Biochemist: The target is a PqqD family protein from Actinomycetes: MRVRRAPVLDEVVRGEEAVVLVQGQILRVSALAHSVRELTADWTDLGDLAVALAARHGEPEGDPVELLRAVVADLEAAGLVETESPSQP

The starting binder is a nanobody, numbered sequentially along its chain: QVQLVETGGGLVQAGGSLRLSCAASGNISSFNEMGWYRQAPGKQRELVAAISSGGSTKYADSVQGRFTISRDNAKNAVYLQMNSLTPEDTAVYFCNAGKIYDRDKRIFIEYWGQGTQVTVSS

Backbone model:
Amino acid sequence: MRVRRAPVLDEVVRGEEAVVLVQGQILRVSALAHSVRELTADWTDLGDLAVALAARHGEPEGDPVELLRAVVADLEAAGLVETESPSQP
Amino acid sequence: QVQLVETGGGLVQAGGSLRLSCAASGNISSFNEMGWYRQAPGKQRELVAAISSGGSTKYADSVQGRFTISRDNAKNAVYLQMNSLTPEDTAVYFCNAGKIYDRDKRIFIEYWGQGTQVTVSS
Repeated sequence: MRVRRAPVLDEVVRGEEAVVLVQGQILRVSALAHSVRELTADWTDLGDLAVALAARHGEPEGDPVELLRAVVADLEAAGLVETESPSQP
Repeated sequence: QVQLVETGGGLVQAGGSLRLSCAASGNISSFNEMGWYRQAPGKQRELVAAISSGGSTKYADSVQGRFTISRDNAKNAVYLQMNSLTPEDTAVYFCNAGKIYDRDKRIFIEYWGQGTQVTVSS
């Protein structure tokens, strides 16, 4: 799975958090969720992204790739990132 | 896409009641926490009520006993029953819903609605 940030209407960074306006919705995202967007200007492998986020924010509880997959899925549903899977069923 | 849509606001006489509704549309899993905030002219936005996915509730002191929050997890919806309204309850009410992935690392995503006006006349 690869991840790339999606274009948004507006984004304001305040301290470690960001407020994002996308498709008429206002979202407040934590520093880690905002870092996902910062680190994915180009298509980025999910595993490599998890390593980069851990280096920046420390290791989470549990499986970092499982946590990141859940965050990315919700960011995609919100229109903040795009995902690309390998071509396979 | 995910959208939070508030309904149920309007004009009501003091002592009256309103029921606010807010539902998430789109493909998103259930929220960990949903709630209502309000902002009156010239004041900061304040928490009115919040409810967890497990049903635990929290209320601002000013609304305790008059307002009741509830949720429907299957619909990703949250409701606010507002009774015994007074002019001090006049404000824009905002639906809020969020996912918390790690509380210790503060990993979260929060959605906010655009707000619905509640006006309580004397």

Structural biologist: All the structures and binding effects we discuss are computed predictions, not measurements.

Biochemist: True or false: relative to the starting design, Y101R in the binder's CDR3 loop would favor binding.

Structural biologist: True, by prediction. The tyrosine rests against the target's helical A70, V71 and D74, hydrogen bonding to D74. Arginine stays against A70 and V71 and forms a salt bridge with D74, so charge pairing probably explains the gain. This variant becomes the running best.

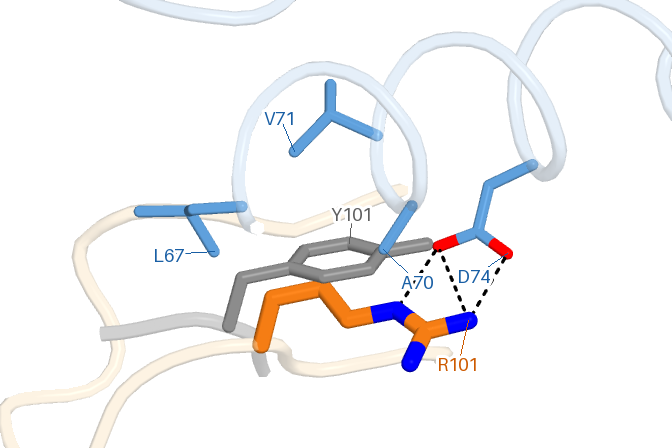
Y101R beside target L67, A70, V71 and D74, with the old side chain gray, the new one orange and target residues blue. Here and below, any dashes link polar atoms that lie close in one sampled model; the discussion ignores those that don't recur across predictions.

Biochemist: Can you tell me whether F108W, I109V and Y111F, all in CDR3, improve affinity?

Structural biologist: No, predicted affinity drops sharply. Tryptophan keeps the backbone bonds to target S30, but the shorter valine loses target D74 and L75, and phenylalanine, lacking the hydroxyl, loses target Q25. Those losses may be responsible, though no change is isolated.

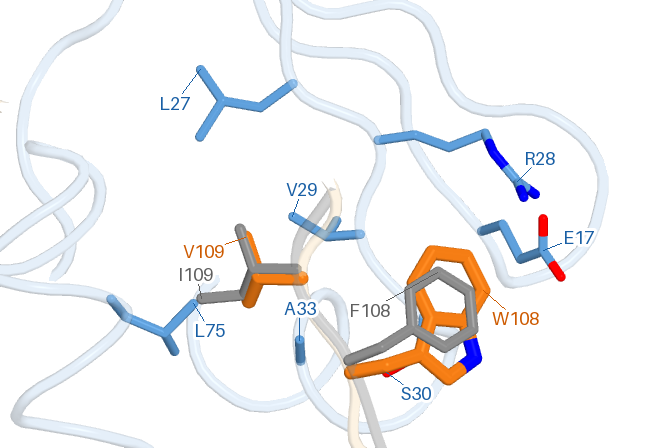
F108W and I109V, with target residues including R28, V29, S30 and L75.

Biochemist: Would F108Y, with the same I109V and Y111F, count as affinity-maturing?

Structural biologist: No, modelled affinity erodes badly. The binder cannot be placed reliably, so there are no new contacts to interpret. Suspicion falls on the shared I109V and Y111F, but both variants also replace binder F108, which lies along target R28, V29 and S30.

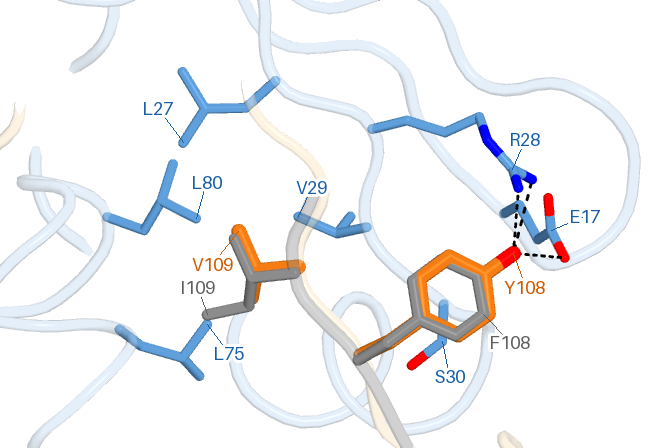
F108Y and I109V, with target residues including R28, V29, L75 and L80.

Biochemist: Rate R101P, F108L and E110D in CDR3: helps, hurts, or neutral?

Structural biologist: Hurts greatly, in the prediction, and no dependable binding arrangement emerges. Proline cannot keep the salt bridge to target D74, leucine removes an aromatic ring, and aspartate may be too short for the glutamate's salt bridge to target R28. Any of these could contribute.

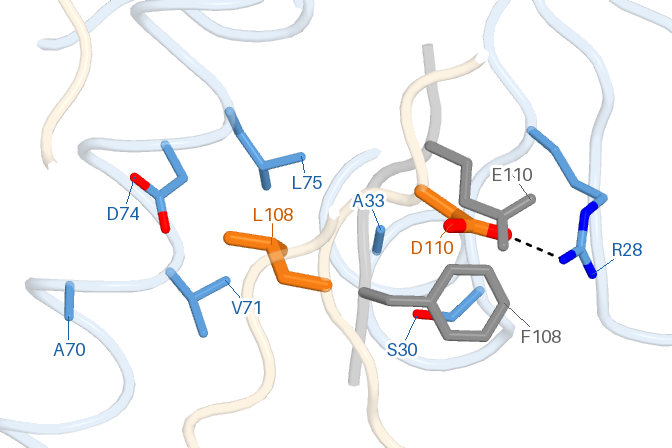
F108L and E110D, with target residues including R28, S30 and D74.

Biochemist: Is binding enhanced by the CDR3 variant I107L, I109Y and Y111N?

Structural biologist: No, predicted binding is much diminished, and the docking is uncertain. In the running best, binder I107 touches target L32, binder I109 meets target V29, D74 and L75, and binder Y111 covers target Q25, L27 and A78. Reshaping all three plausibly spoils this largely nonpolar fit.

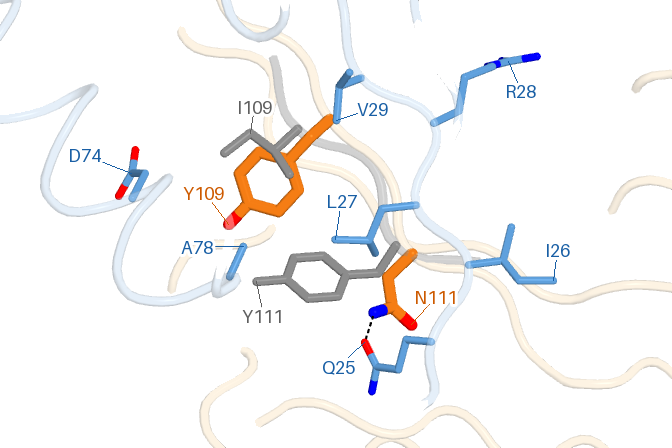
I109Y and Y111N, with target residues including Q25, L27, V29 and A78.

Biochemist: Is the variant with D104Y and I107F in CDR3 a stronger binder than the running best?

Structural biologist: Yes, it is predicted to be stronger. The aspartate has no lasting contact, whereas tyrosine reaches target L32, P60, L67, L68 and V71. Phenylalanine keeps the isoleucine's contact with target L32 and adds A33, V71, D74 and L75. Both rings appear to bury hydrophobic surface, and they are carried forward together.

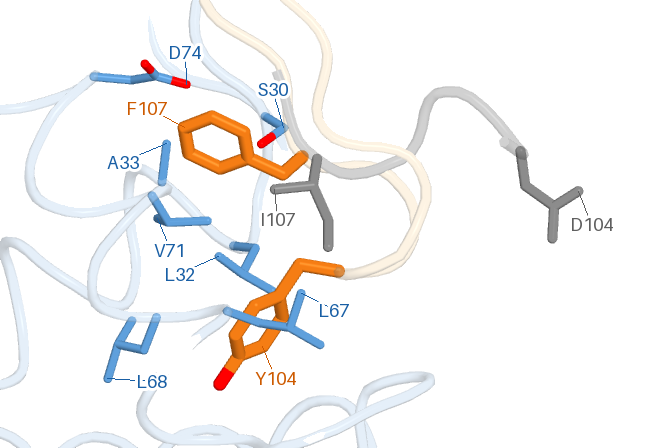
I107F and D104Y, with target residues including L32, A33, L67, L68 and V71.

Biochemist: True or false: relative to this new running best, I109D alone would favor binding.

Structural biologist: False; it is expected to disfavor binding strongly. The isoleucine now sits against target D74, L75 and A78. The variant has no trustworthy placement, but aspartate would remove nonpolar packing and bring a negative charge near target D74, a likely double penalty.

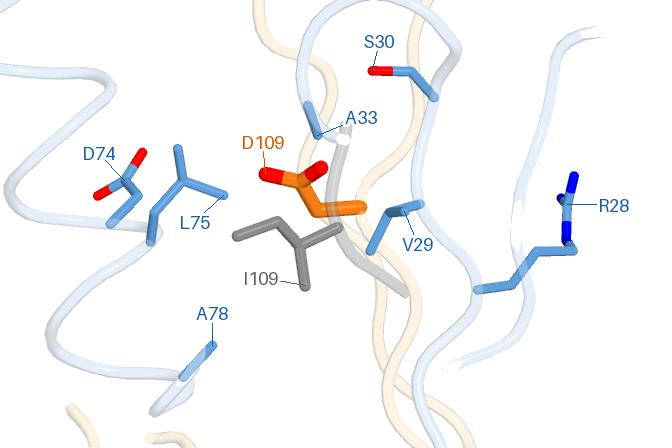
I109D overlaid on the earlier design's pose, with target residues including D74, L75 and A78.

Biochemist: Could you say whether F108M, E110F and Y111P improve affinity?

Structural biologist: No, computed affinity falls steeply, and the geometry is unresolved. Phenylalanine cannot replace the salt bridge to target R28, and the rings at binder positions 108 and 111 disappear. Proline may also distort the stretch of backbone that pairs with the target's strand.

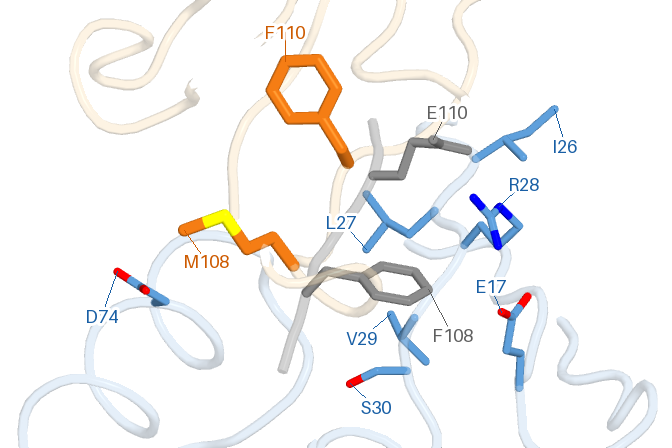
F108M and E110F overlaid on the earlier design's pose, with target residues including E17, R28 and S30.

Biochemist: Would E110L by itself be considered an affinity-maturing change?

Structural biologist: No, it erodes predicted affinity. Leucine still touches target R28 and keeps the backbone hydrogen bond to it, but the salt bridge is gone. Binder Y111 and W112 also lose some contact with that strand. This suggests that the negative charge matters beyond simple packing.

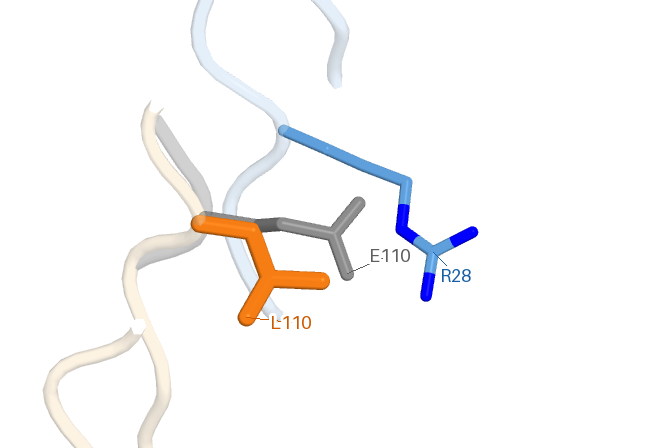
E110L beside target R28.

Biochemist: How do you rate F107Y, I109Y and E110Q: helps, hurts, or neutral?

Structural biologist: Hurts, by a wide predicted margin. Binder Y107 hydrogen bonds to target D74 but loses L75, binder Y109 loses target L75 and A78, and glutamine retains only the backbone bond to target R28. The new polar contact apparently cannot repay the lost packing and charge pairing.

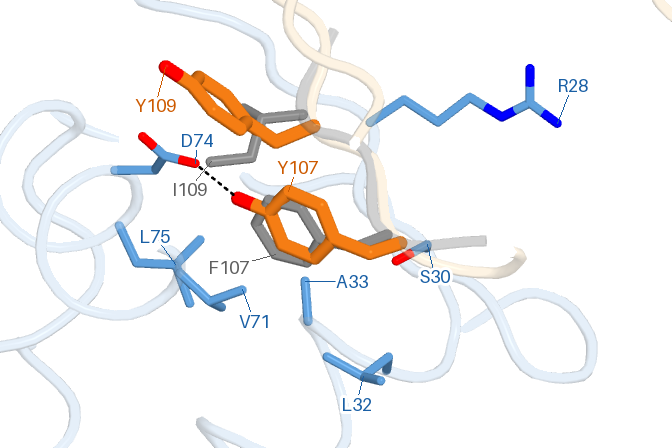
F107Y and I109Y, with target residues including L32, V71, D74 and L75.

Biochemist: Do Y104E and Y111V together enhance binding?

Structural biologist: No, modelled binding is greatly diminished. Glutamate gives up the tyrosine's hydrophobic patch and lies near target E61, where like charges probably repel. Binder R103 loses its backbone bond to that same residue. Valine, meanwhile, only grazes target Q25, I26 and L27 and no longer reaches A78.

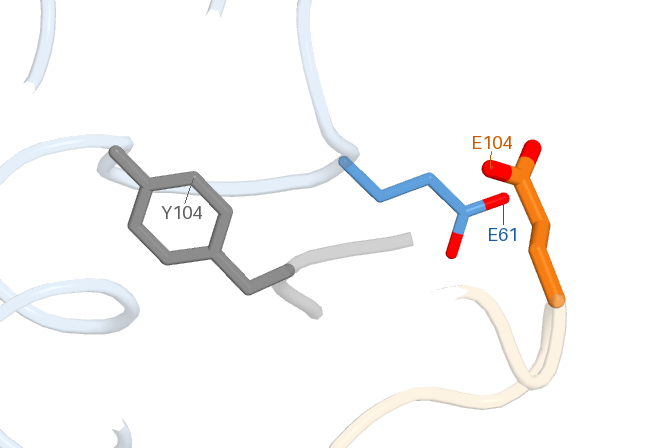
Y104E near target E61, with the old binder overlaid on the new pose.

Biochemist: Is the R101K, Y104E and Y111F variant stronger than the running best?

Structural biologist: No, it is predicted to be far weaker. Lysine preserves the salt bridge to target D74, and phenylalanine keeps target L27 and A78 while losing Q25. Glutamate again leaves the hydrophobic patch and sits near target E61, making it the leading suspect, although it never appears alone.

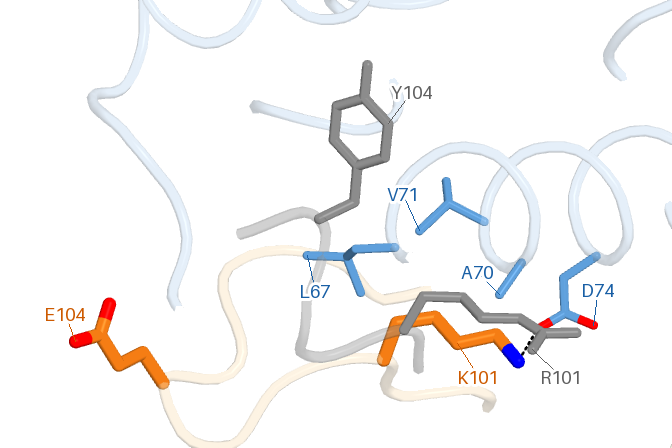
Y104E and R101K with target L67, A70, V71 and D74, the old binder overlaid on the new pose.

Biochemist: True or false: S29V in CDR1, with K99R and R106G in CDR3, would favor binding.

Structural biologist: True, according to the prediction. In the running best the lysine merely touches target D74, whereas arginine adds a salt bridge. Valine brushes target A77, where serine has no stable contact. Glycine keeps the hydrogen bond to target S30, which needs only the binder's backbone. The salt bridge is a plausible cause, but the three changes come as a set, and all are kept.

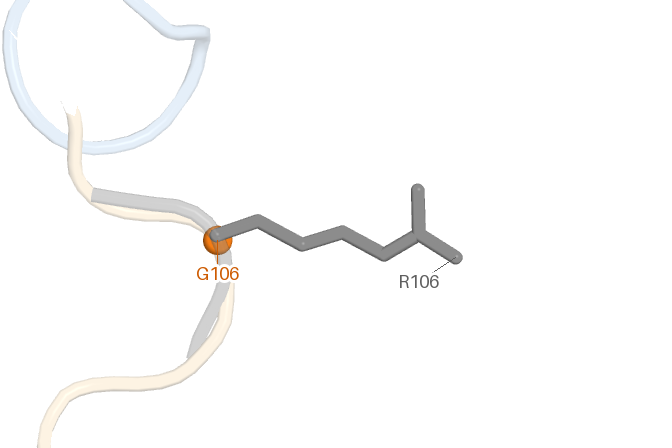
R106G, with no target residue near enough to be drawn.

Biochemist: Can you tell me whether Y104F improves affinity?

Structural biologist: No, predicted affinity is about steady. Phenylalanine retains target L32, P60, L68 and V71, losing only L67. The ring therefore seems to matter much more than the hydroxyl. The running best keeps its tyrosine.

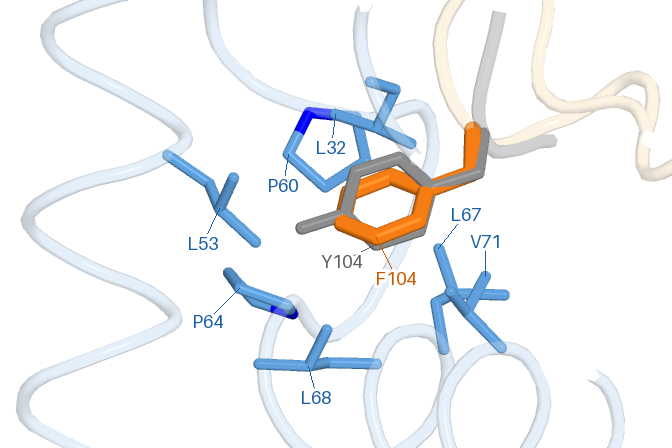
Y104F, with target residues including L32, P60, L67, L68 and V71.

Biochemist: Would R101W, F107H and I109K mature affinity?

Structural biologist: No, expected affinity erodes severely, with no convincing bound structure. Tryptophan cannot form the arginine's salt bridge to target D74, while histidine and lysine put polarity and charge where nonpolar side chains meet target L75. An acidic neighbor is apparently not enough to make this lysine-containing combination work.

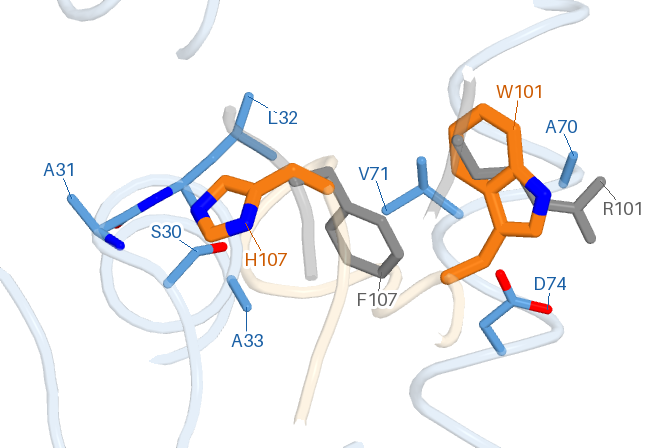
R101W and F107H overlaid on the earlier design's pose, with target residues including L32, A33, A70 and D74.

Biochemist: Rate G98V, I100Y and R103T in CDR3: helps, hurts, or neutral?

Structural biologist: Helps, as modelled, though the contacts don't explain why. Binder positions 98 and 100 make no persistent target contact before or after. Threonine keeps target L67 but gives up the arginine's packing and backbone bond with target E61. An effect on loop shape is only a guess. All three changes join the running best.

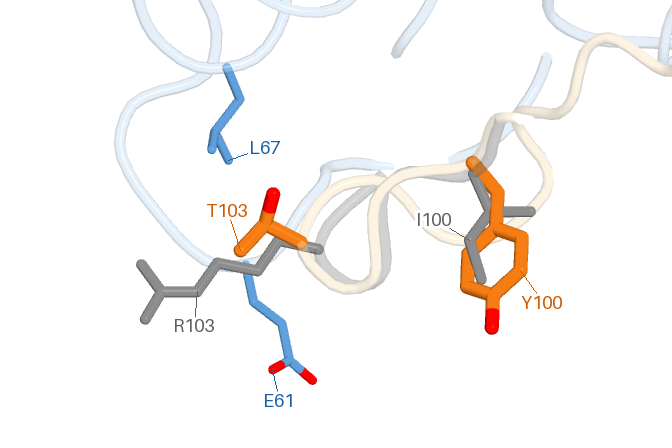
R103T and I100Y, with target E61 and L67.

Biochemist: Is binding enhanced by V29N, R99N and E110W?

Structural biologist: No, it is heavily diminished in the prediction. Binder N99 loses the salt bridge to target D74, and binder W110 loses the one to target R28 despite keeping its backbone bond. Binder N29 drops the faint contact with target A77, and binder Y104 slips off target L67, L68 and V71. The missing charge pairs probably contribute.

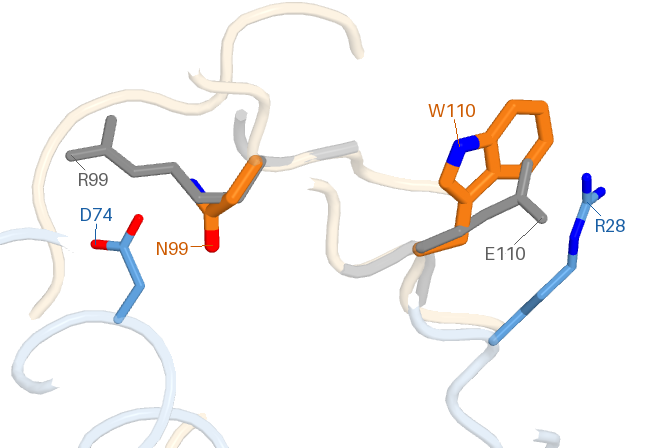
E110W and R99N, with target R28 and D74.

Biochemist: Does the Y104W, G106A and Y111H variant bind more strongly than the running best?

Structural biologist: No, its computed binding is weaker. Tryptophan reaches new target residues, including A50, L53 and H57, but leaves L67 and V71. Alanine loses the backbone bond to target S30, and histidine keeps target L27 without Q25 or A78. The fresh contacts seem not to offset these losses.

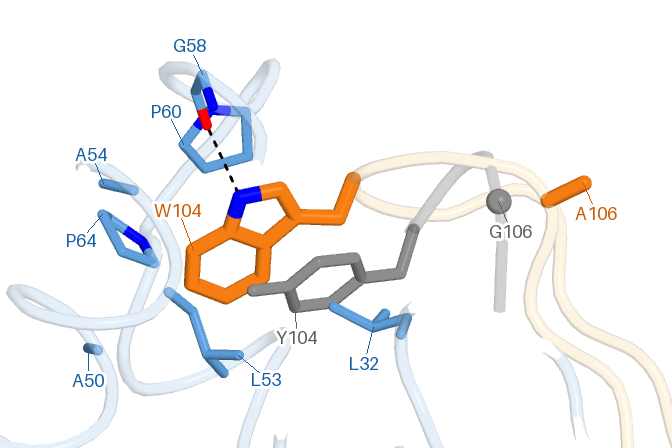
Y104W and G106A, with target residues including L32, A50, L53, G58 and P60.

Biochemist: Which design is best overall?

Structural biologist: The one carrying S29V, G98V, K99R, I100Y, Y101R, R103T, D104Y, R106G and I107F. It is predicted to bind far better than the start, with a confidently modelled interface.

Its sequence is: QVQLVETGGGLVQAGGSLRLSCAASGNIVSFNEMGWYRQAPGKQRELVAAISSGGSTKYADSVQGRFTISRDNAKNAVYLQMNSLTPEDTAVYFCNAVRYRDTYKGFFIEYWGQGTQVTVSS

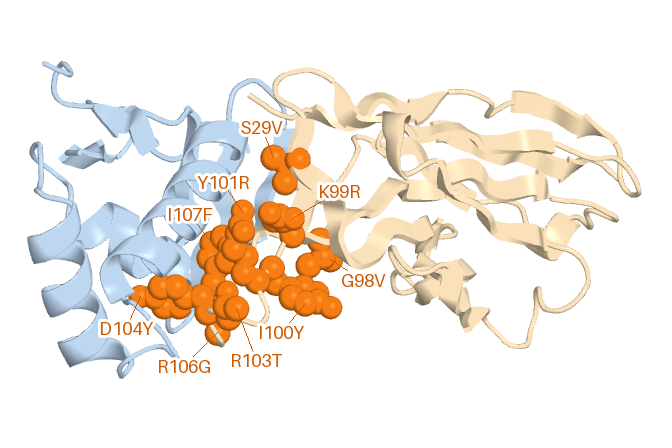
The whole final complex, with the target pale blue, the binder pale orange and side chains that differ from the start as orange spheres.

Biochemist: So what does this target want from a binder?

Structural biologist: The predictions favor a CDR3 that covers the target's hydrophobic surface. That means tyrosine or phenylalanine at binder position 104 against target L32, P60, L68 and V71, with phenylalanine at 107 and isoleucine at 109 around target L75. They also favor complementary charges: arginines at binder positions 99 and 101 for target D74, and glutamate at 110 for target R28.

Backbone pairing runs from binder F108, E110 and framework W112 to target S30, R28 and I26 respectively, while binder Y111 covers target Q25, L27 and A78. Binder F108 and Y111 look worth keeping, though they change only alongside other residues.

The predictions argue against acidic side chains at binder positions 109 and, less directly, 104, against combinations that resize 109 or make 107 more polar, and against giving up the salt bridges to target R28 and D74.